Substitutions in an antibody Fv directed against cold shock-like protein CspD

The starting design was an antibody Fv modelled against the cold shock-like protein CspD from Pseudomonadota. Its heavy-chain loops lay across aromatic residues on the target's strands, while its light chain reached the neighbouring loops and the C-terminal region. All structures were computer models, and all effects on binding were predicted from them rather than measured.

Target sequence: MPTGTVKWFNNAKGFGFILPEGGGEDLFAHYSSVEMDGYRTLKAGQPVSFDIEQGDKGLHAKHIRVLKTPASADDSESQDNEKAPNLEDHLITES

Starting design: VH: QVQLQESGGDLVKPGGSLRLSCAASGFTNQLSIPNWVRQAPGKGLEWLSSIDEMIGIINYADSVKGRFTISRDNAKNSLYLQMNSLRAEDTAVYYCAREVVEKSENNEEVYWGQGTLVTVSS VL: QSALTQPPSASGSPGQSVTISCTGTSSDVEGLDYVSWYQQHPGKAPKLMIYEVSKRPSGVPDRFSGSKSGNTASLTVSGLQAEDEADYFCSSDINGKYVVFGGGTKLTVL

This is the structural model for those sequences.
């Protein structure tokens, strides 16, 4: 299962990029490809697992899952961001 | 150099249809999100629709949902807006705008065309 | 349907600073972390001046600056020049699904 770290994610726009473990091309990450309950979002620095798909303009991460932090180090914000902008549109991932 | 050019604006009667085009040049292999935005005479900007080129997700403003359809032709590097069931309140200058996405950080570059005028009048 | 509220007008003399506000509803607070500002001269397309609250695209002079406090984003234009006379719009993306613009502020240089 490929893994990596979220490089950045813009919650307002609903997309960002993932740094794959071991290097290589950054992966495009759209909120609709994030598997979680409630509001689908990511944060910079989160460890994630995913499948890789080749898109027309680069690699995409699909079936993105946030991994639990392996340490009890100061994880001040391991938030599934269920309440960021309080708008239902993001909670409904219809194309 | 990046250029966007809208075309297809015209005078149409209420209930009519019109198709707008936006030709793009200078966008080689960039990740982008094309948008349609309109501005009624003397009024502010209203976002209408976007298509995410990366995964093809399409969104519409409530004011046009069900009446307007965004589409693209990648071979021609063109964006389209099919407008049906036009109303007087759809009278506006219509802009295409293309947001460029940068992998290295969350940067925003947005390019605009010059606009094309649509008038809906009896 | 969202509301970004701007004053309809603002003014200043050459060399002064003017600040234009953009206030969201309480439900738009996260969207204000990614607010953009556009300048529009009459008959012209909008031009992006600020993105992500305070970042300037290449070619935008540093006398244009942005900030945010609570539910209000602000555009400050310092060292006002005649060419700064234009309409200014804030905007925000909401939930990756739609974009909202403020109603616009007409800046007059006296």
């Amino acid at each position: 299962m490929p893994t990596g770290t979220v490089k950045w994610f813009n919650n307002a726009k609903g997309f960002g990029f993932i740094l794959p473990e071991g290097g290589g091309e950054d992966l495009f990450a759209h909120y609709s490809s994030v598997e979680m309950d409630g509001y689908r979002t990511l944060k910079a620095g989160q460890p994630v697992s995913f499948d890789i798909e080749q898109g027309d303009k680069g690699l995409h991460a699909k079936h993105i899952r946030v991994l639990k932090t392996p340490a009890s180090a100061d994880d001040s914000e391991s938030q599934d961001n269920e309440k960021a902008p309080n708008l239902e549109d993001h909670l409904i991932t219809e194309s | 150099q990046v250029q966007l050019q809208e075309s297809g604006g015209d005078l149409v009667k209420p209930g009519g249809s019109l198709r707008l085009s936006c030709a793009a040049s200078g966008f080689t292999n960039q990740l982008s999100i094309p948008n349609w935005v309109r501005q009624a005479p003397g009024k502010g900007l209203e976002w209408l629709s976007s298509i995410d080129e990366m995964i093809g997700i399409i969104n519409y403003a409530d004011s046009v949902k069900g009446r307007f359809t965004i589409s693209r032709d990648n071979a021609k590097n063109s964006l389209y807006l099919q407008m049906n069931s036009l109303r007087a309140e759809d009278t506006a200058v219509y802009y295409c705008a293309r947001e460029v996405v940068e992998k290295s950080e969350n940067n925003e570059e947005v390019y605009w065309g010059q606009g094309t005028l649509v008038t809906v009048s009896s | 349907q969202s509301a970004l509220t701007q004053p309809p007008s603002a003014s200043g003399s050459p060399g002064q600073s003017v600040t234009i506000s953009c206030t969201g509803t309480s439900s738009d607070v996260e969207g204000l972390d990614y607010v953009s500002w556009y300048q529009q001269h009459p008959g012209k397309a909008p031009k992006l001046m600020i993105y992500e609250v305070s970042k300037r695209p290449s070619g935008v002079p540093d006398r244009f600056s942005g900030s945010k406090s609570g539910n209000t984003a602000s555009l400050t234009v310092s060292g006002l020049q005649a060419e700064d006379e234009a309409d200014y719009f804030c905007s925000s993306d909401i939930n990756g699904k739609y974009v909202v613009f403020g109603g616009g502020t007409k800046l007059t240089v006296l």

Binder residues carry the prefix H: (heavy) or L: (light) and are numbered sequentially along each chain; unprefixed residues belong to the target. Initially, H:Leu31, H:Ile33 and H:Val101 together covered Phe15 and Phe17, and CDR-H2 rested against Phe28, His30 and His60. H:Glu99, H:Glu108 and L:Asp93 formed salt bridges with Lys13, and H:Glu53 paired with Lys57.

1. H:I33E + H:M54Y + H:E105W + L:N95L was expected to be a weaker binder than the starting design. No reliable placement on the target emerged, so the new contacts could not be read. A charge beside Phe15, or a rigid ring replacing the methionine against Phe28 and His60, may have been unfavourable.

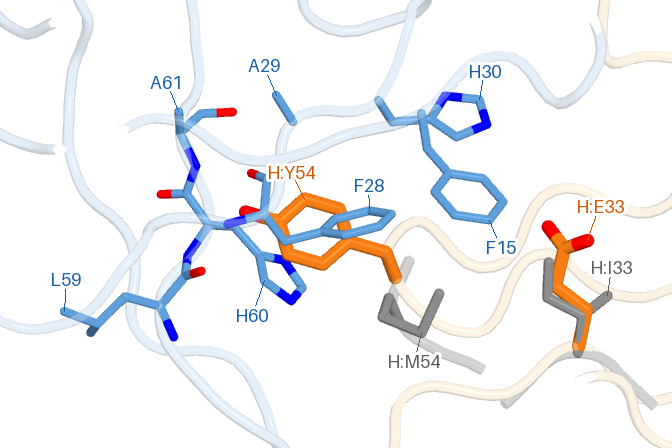
H:M54Y + H:I33E is overlaid on the earlier pose near Phe15, Phe28 and His60, with old side chains gray, new ones orange and target residues blue. Here and below, any dashes link polar atoms that lie close in one sampled model; the description keeps to bonds found in a majority of the models.

2. H:V101W gave a stronger predicted binder and became the best design so far. In CDR-H3, valine had touched Phe15 and Phe17, whereas tryptophan spanned Trp8, Lys13 and Phe15. Its broad indole probably suited both the aromatic rings and the lysine's aliphatic stem. The pose shifted, bringing H:Leu31 onto Phe15 and Phe28 while some CDR-H2 contacts lapsed.

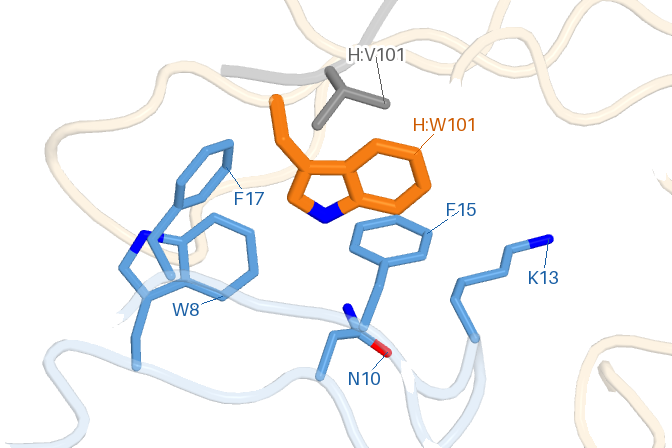
H:V101W is shown with Trp8, Lys13, Phe15 and Phe17.

3. L:N95L left expected binding about unchanged and was not kept. The CDR-L3 asparagine had lain against Leu87 and His90, with a backbone hydrogen bond to the latter. Leucine instead met Tyr31 and bonded backbone to backbone with Ala12, apparently an even exchange.

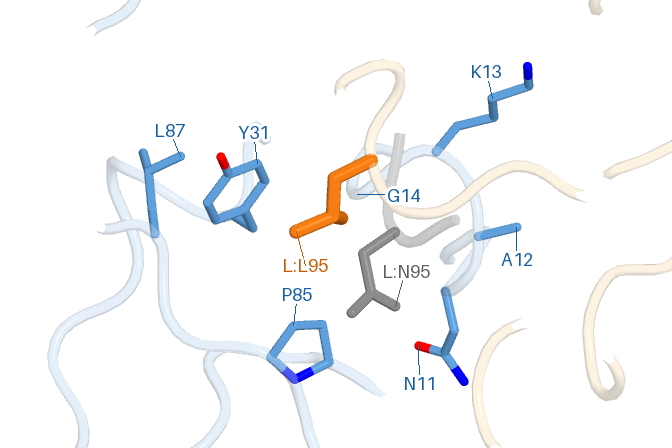
L:N95L is shown with Ala12, Tyr31 and Leu87.

4. A much weaker binder was expected from H:K103L + H:N106Y + L:E52K + L:I94Y. H:Leu103 stayed against Phe17 but lost the lysine's backbone hydrogen bond to Trp8 and salt bridge with Glu25. H:Tyr106 preserved the asparagine's contacts, and both light-chain positions remained marginal. H:Trp101 also left Trp8 as the pose moved, suggesting that a looser hold on this ring contributed.

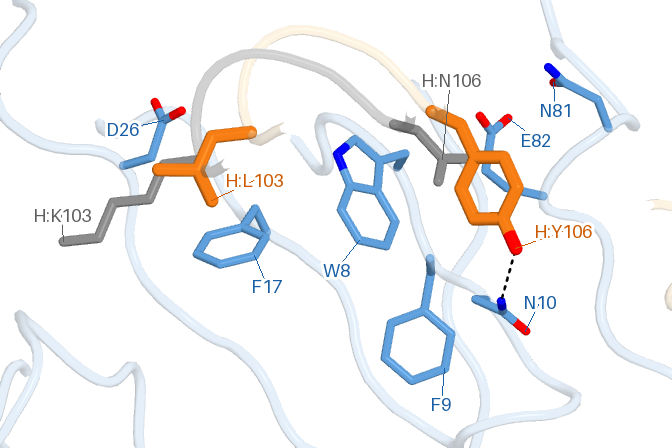
H:K103L + H:N106Y appears beside Trp8, Asn10 and Phe17.

5. H:L31S + H:K103Y + H:N106S + L:Y34N was predicted to bind more weakly. The small H:Ser31 gave up Phe15 and Phe28, H:Tyr103 lost Phe17 and the backbone bond to Trp8, H:Ser106 no longer bonded to Asn10, and L:Asn34 lost Asn11. New hydrogen bonds from H:Ser104 to Lys7 seemingly failed to compensate.

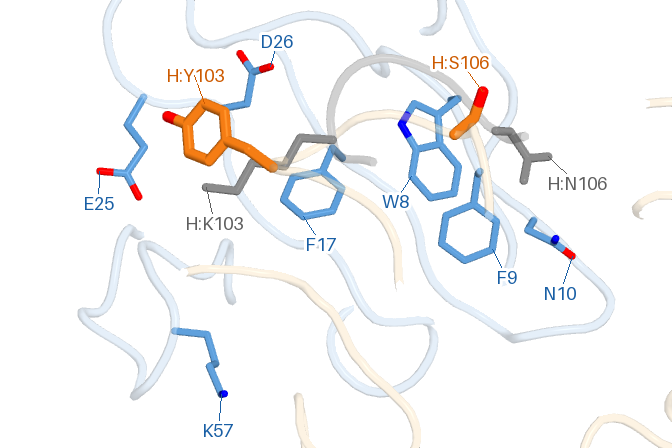
H:K103Y + H:N106S appears beside Trp8, Asn10, Phe17 and Glu25.

6. H:Q30D + H:G56D + L:N95D + L:G96N was expected to be a stronger binder, and all four substitutions were carried forward. L:Gly96 had offered only a backbone bond to His90. In a shifted pose, L:Asn96 hydrogen-bonded to Tyr39 and the backbone of Asn11 and Ala12, and nestled against Lys13 and Tyr31. The aspartates made little or no contact, with L:Asp95 relinquishing Leu87 and His90. The new amide, well suited to exposed loop backbone, was a plausible contributor, although it was not tested alone.

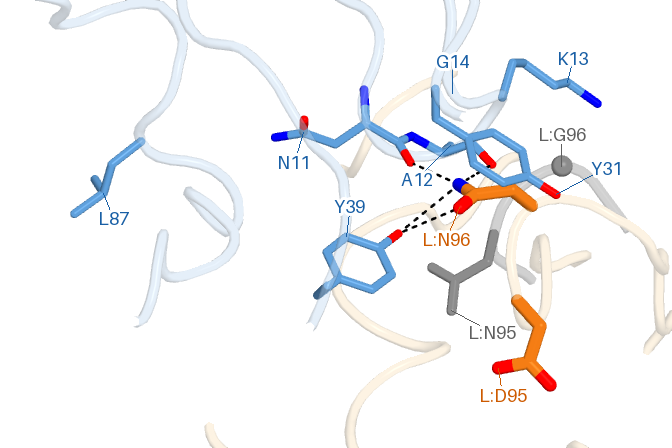
L:G96N + L:N95D is drawn with Asn11, Ala12, Tyr31 and Tyr39.

7. With L:E52Y, the variant was expected to be neither a stronger nor a weaker binder, and it was set aside. The CDR-L2 glutamate had hydrogen-bonded to Asn10, which tyrosine merely grazed, so that bond probably mattered little.

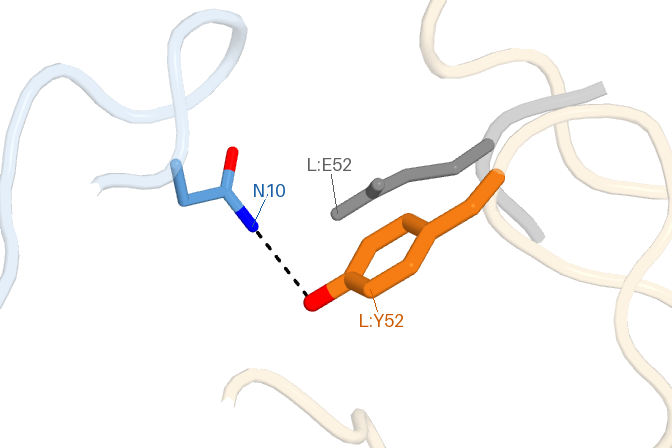
L:E52Y is shown beside Asn10, with the old binder overlaid on the new pose.

8. Predicted binding was far weaker for H:W101F + H:N106T + L:N96Q. The smaller H:Phe101 kept Lys13 and Phe15 but no longer reached Trp8, and H:Thr106 lost Asn10. L:Gln96 remained well engaged, though without the bond to Ala12. The CDR-H3 losses seemed the likelier cause, but the pose also moved and the effects were not separated.

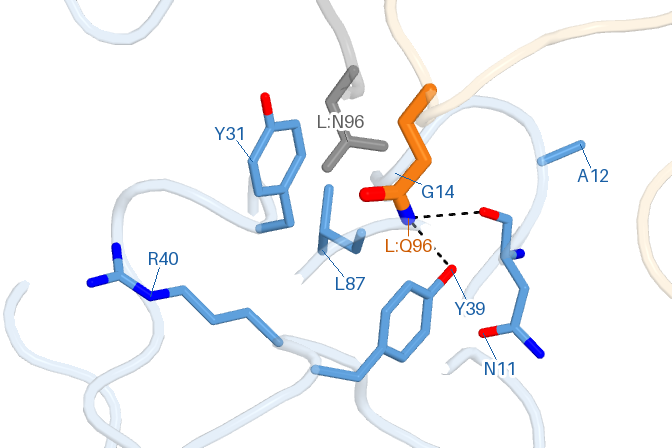
L:N96Q is drawn with Asn11, Ala12, Tyr31 and Tyr39.

9. H:S104I yielded a binder of similar expected strength and was not retained. Both side chains only brushed Lys7 and Trp8, so the added hydrophobic bulk presumably found little to bury itself against.

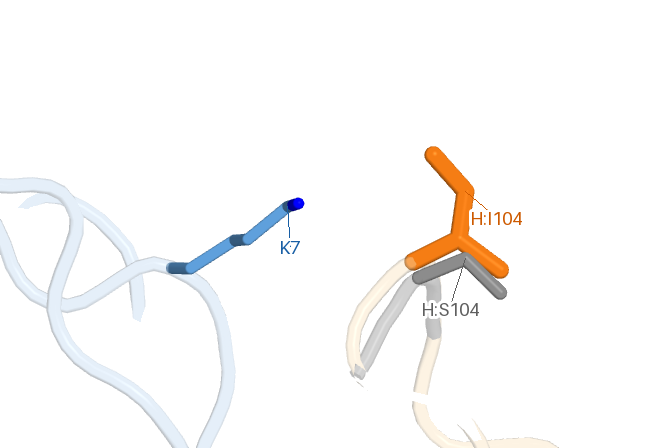
H:S104I is shown beside Lys7.

10. H:I33P + H:E102H + H:S104K + L:D93L was expected to be a much weaker binder. Its placement was too uncertain to assign contacts. Leucine could not reproduce the salt bridge from L:Asp93 to Lys13, and proline may have distorted CDR-H1 where isoleucine had met Phe15, but both explanations remained conjecture.

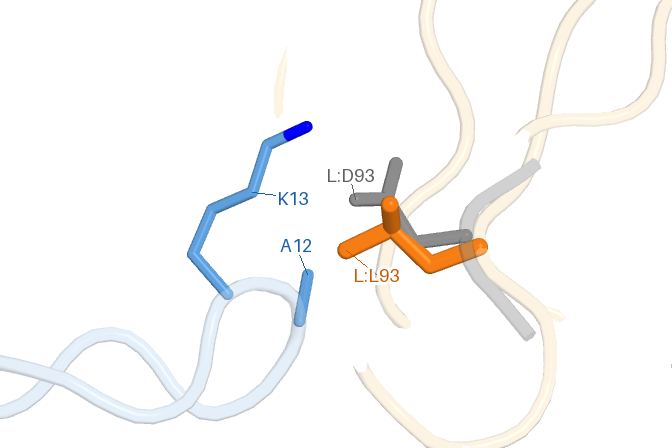
L:D93L is overlaid on the earlier pose near Ala12 and Lys13.

11. A weaker binder was predicted for H:N29S + L:Y34F + L:N96G. Returning to glycine removed the hydrogen bonds and packing of L:Asn96, consistent with a useful role for that amide. However, H:Ser29 also lost a backbone bond to Lys57, and the pose shifted. L:Phe34 lay against Asn11 and Ala12 as tyrosine had.

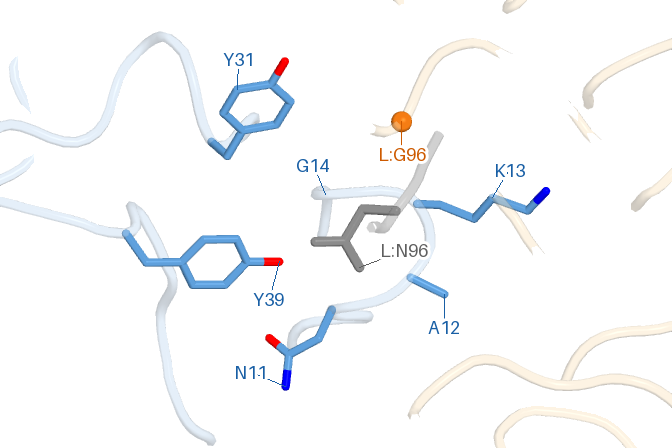
L:N96G appears with Asn11, Ala12, Tyr31 and Tyr39.

12. H:E99S alone made the design a weaker expected binder. The CDR-H3 glutamate had paired with Lys13, whereas the short, neutral serine made no lasting contact, which suggested that the lysine favoured an acidic partner here. H:Ile33 also left Phe15, and H:Lys103 lost its salt bridge with Glu25.

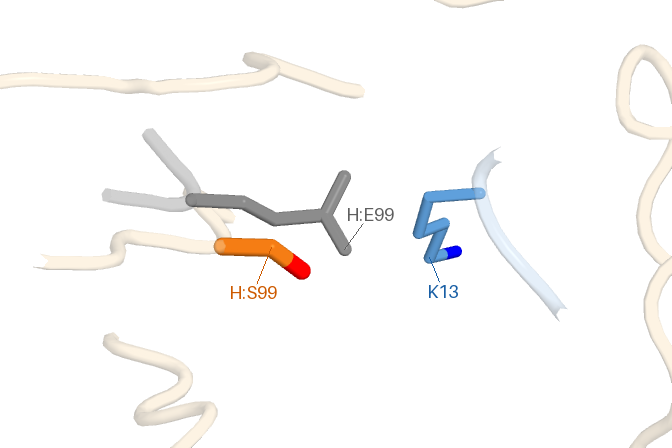
H:E99S is shown beside Lys13.

13. H:L31V + H:D52L + L:Y34F was expected to be a stronger binder and became the best design so far. Direct contacts did not explain the gain: H:Val31 still met Phe15, Phe17 and Phe28, L:Phe34 still met Asn11 and Ala12, and H:Leu52 only skirted Phe15, Phe28 and His30, as aspartate had. Removing a charge beside this aromatic surface may have helped. As the pose shifted, H:Ile33 moved from Phe15 to Lys13 and H:Lys103 parted from Glu25, implying that this salt bridge was dispensable.

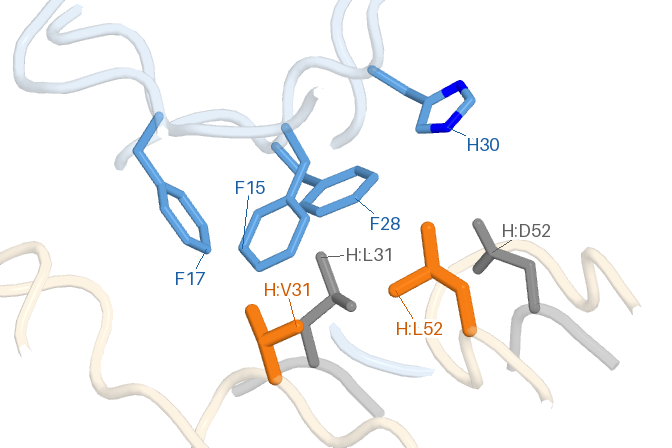
H:L31V + H:D52L is drawn with Phe15, Phe17, Phe28 and His30.

14. L:N96Q made no appreciable difference to expected binding, and asparagine stayed. Glutamine kept the bond to the Asn11 backbone and similar packing, while trading hydrogen bonds with Ala12 and Tyr39 for one to the Arg40 backbone. The site appeared to accept either amide.

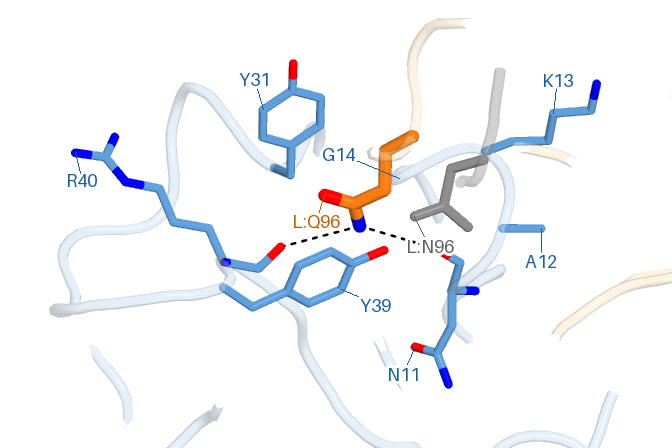
L:N96Q is shown with Asn11, Ala12, Tyr39 and Arg40.

15. H:W101L produced a far weaker predicted binder. Leucine touched Trp8, Asn10 and Phe15 but lost Lys13, despite contacts regained elsewhere by H:Ile33 and H:Met54. Merely reaching Trp8 thus seemed insufficient without the indole's large, flat surface.

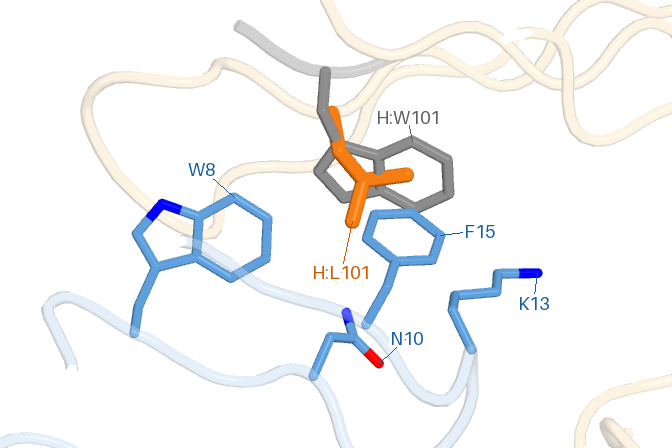
H:W101L appears with Trp8, Asn10, Lys13 and Phe15.

16. H:I55T + H:W101H + H:E105W + L:D95E was expected to be a much weaker binder. H:His101 retained only Phe15, whereas H:Thr55 kept Phe28 and His30, H:Trp105 remained at the fringe of Trp8, and L:Glu95 made no stable contact. The smaller, more polar ring replacing H:Trp101 was the likeliest cause, in keeping with the other substitutions there.

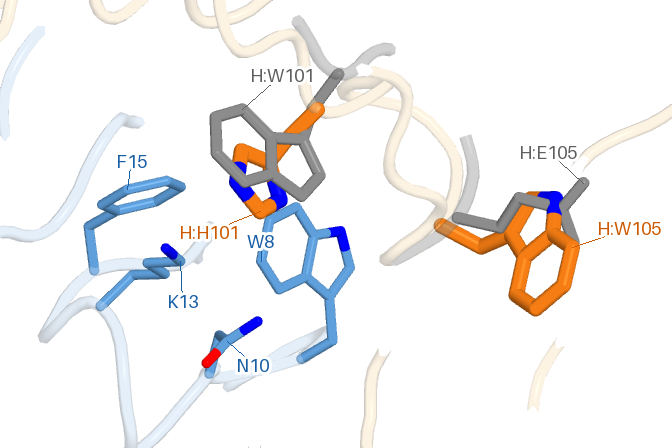
H:W101H + H:E105W is shown near Trp8, Lys13 and Phe15, with the old binder overlaid on the new pose.

The best design overall was variant 13, which carried H:Q30D + H:L31V + H:D52L + H:G56D + H:V101W + L:Y34F + L:N95D + L:G96N. It was expected to be a far stronger binder than the starting design, and its interface was modelled with confidence.

Final design: VH: QVQLQESGGDLVKPGGSLRLSCAASGFTNDVSIPNWVRQAPGKGLEWLSSILEMIDIINYADSVKGRFTISRDNAKNSLYLQMNSLRAEDTAVYYCAREVWEKSENNEEVYWGQGTLVTVSS VL: QSALTQPPSASGSPGQSVTISCTGTSSDVEGLDFVSWYQQHPGKAPKLMIYEVSKRPSGVPDRFSGSKSGNTASLTVSGLQAEDEADYFCSSDIDNKYVVFGGGTKLTVL

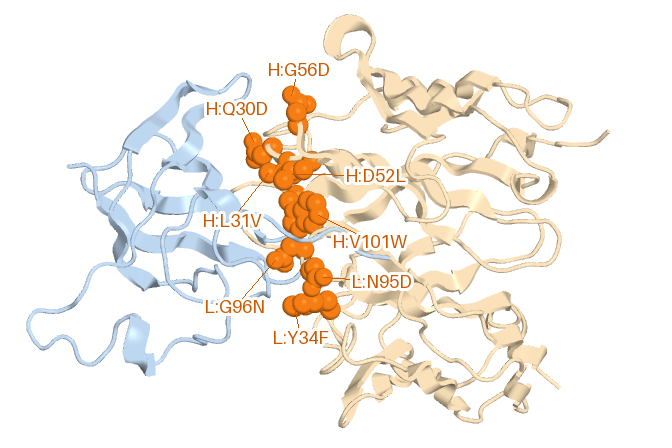
The final complex is shown with the target pale blue, the binder pale orange and side chains that differ from the start as orange spheres.

The predictions most clearly favoured tryptophan at H:101, spanning Trp8, Lys13 and Phe15, and an acid at H:99 facing Lys13. Combined substitutions gave less direct support to an acid at L:93, an amide at L:96 for the backbone around Asn11, and H:Lys103 and H:Asn106 along Trp8 and Asn10. The preferred design also covered the aromatic surface around Phe28 with nonpolar side chains at H:31, H:54 and H:55. The changes to avoid were shrinking H:Trp101 and, by inference, removing the acidic partners of Lys13 or the hydrogen bonds that CDR-H3 made to Trp8 and Asn10. Added bulk at the peripheral positions H:104 and L:52 brought no predicted benefit.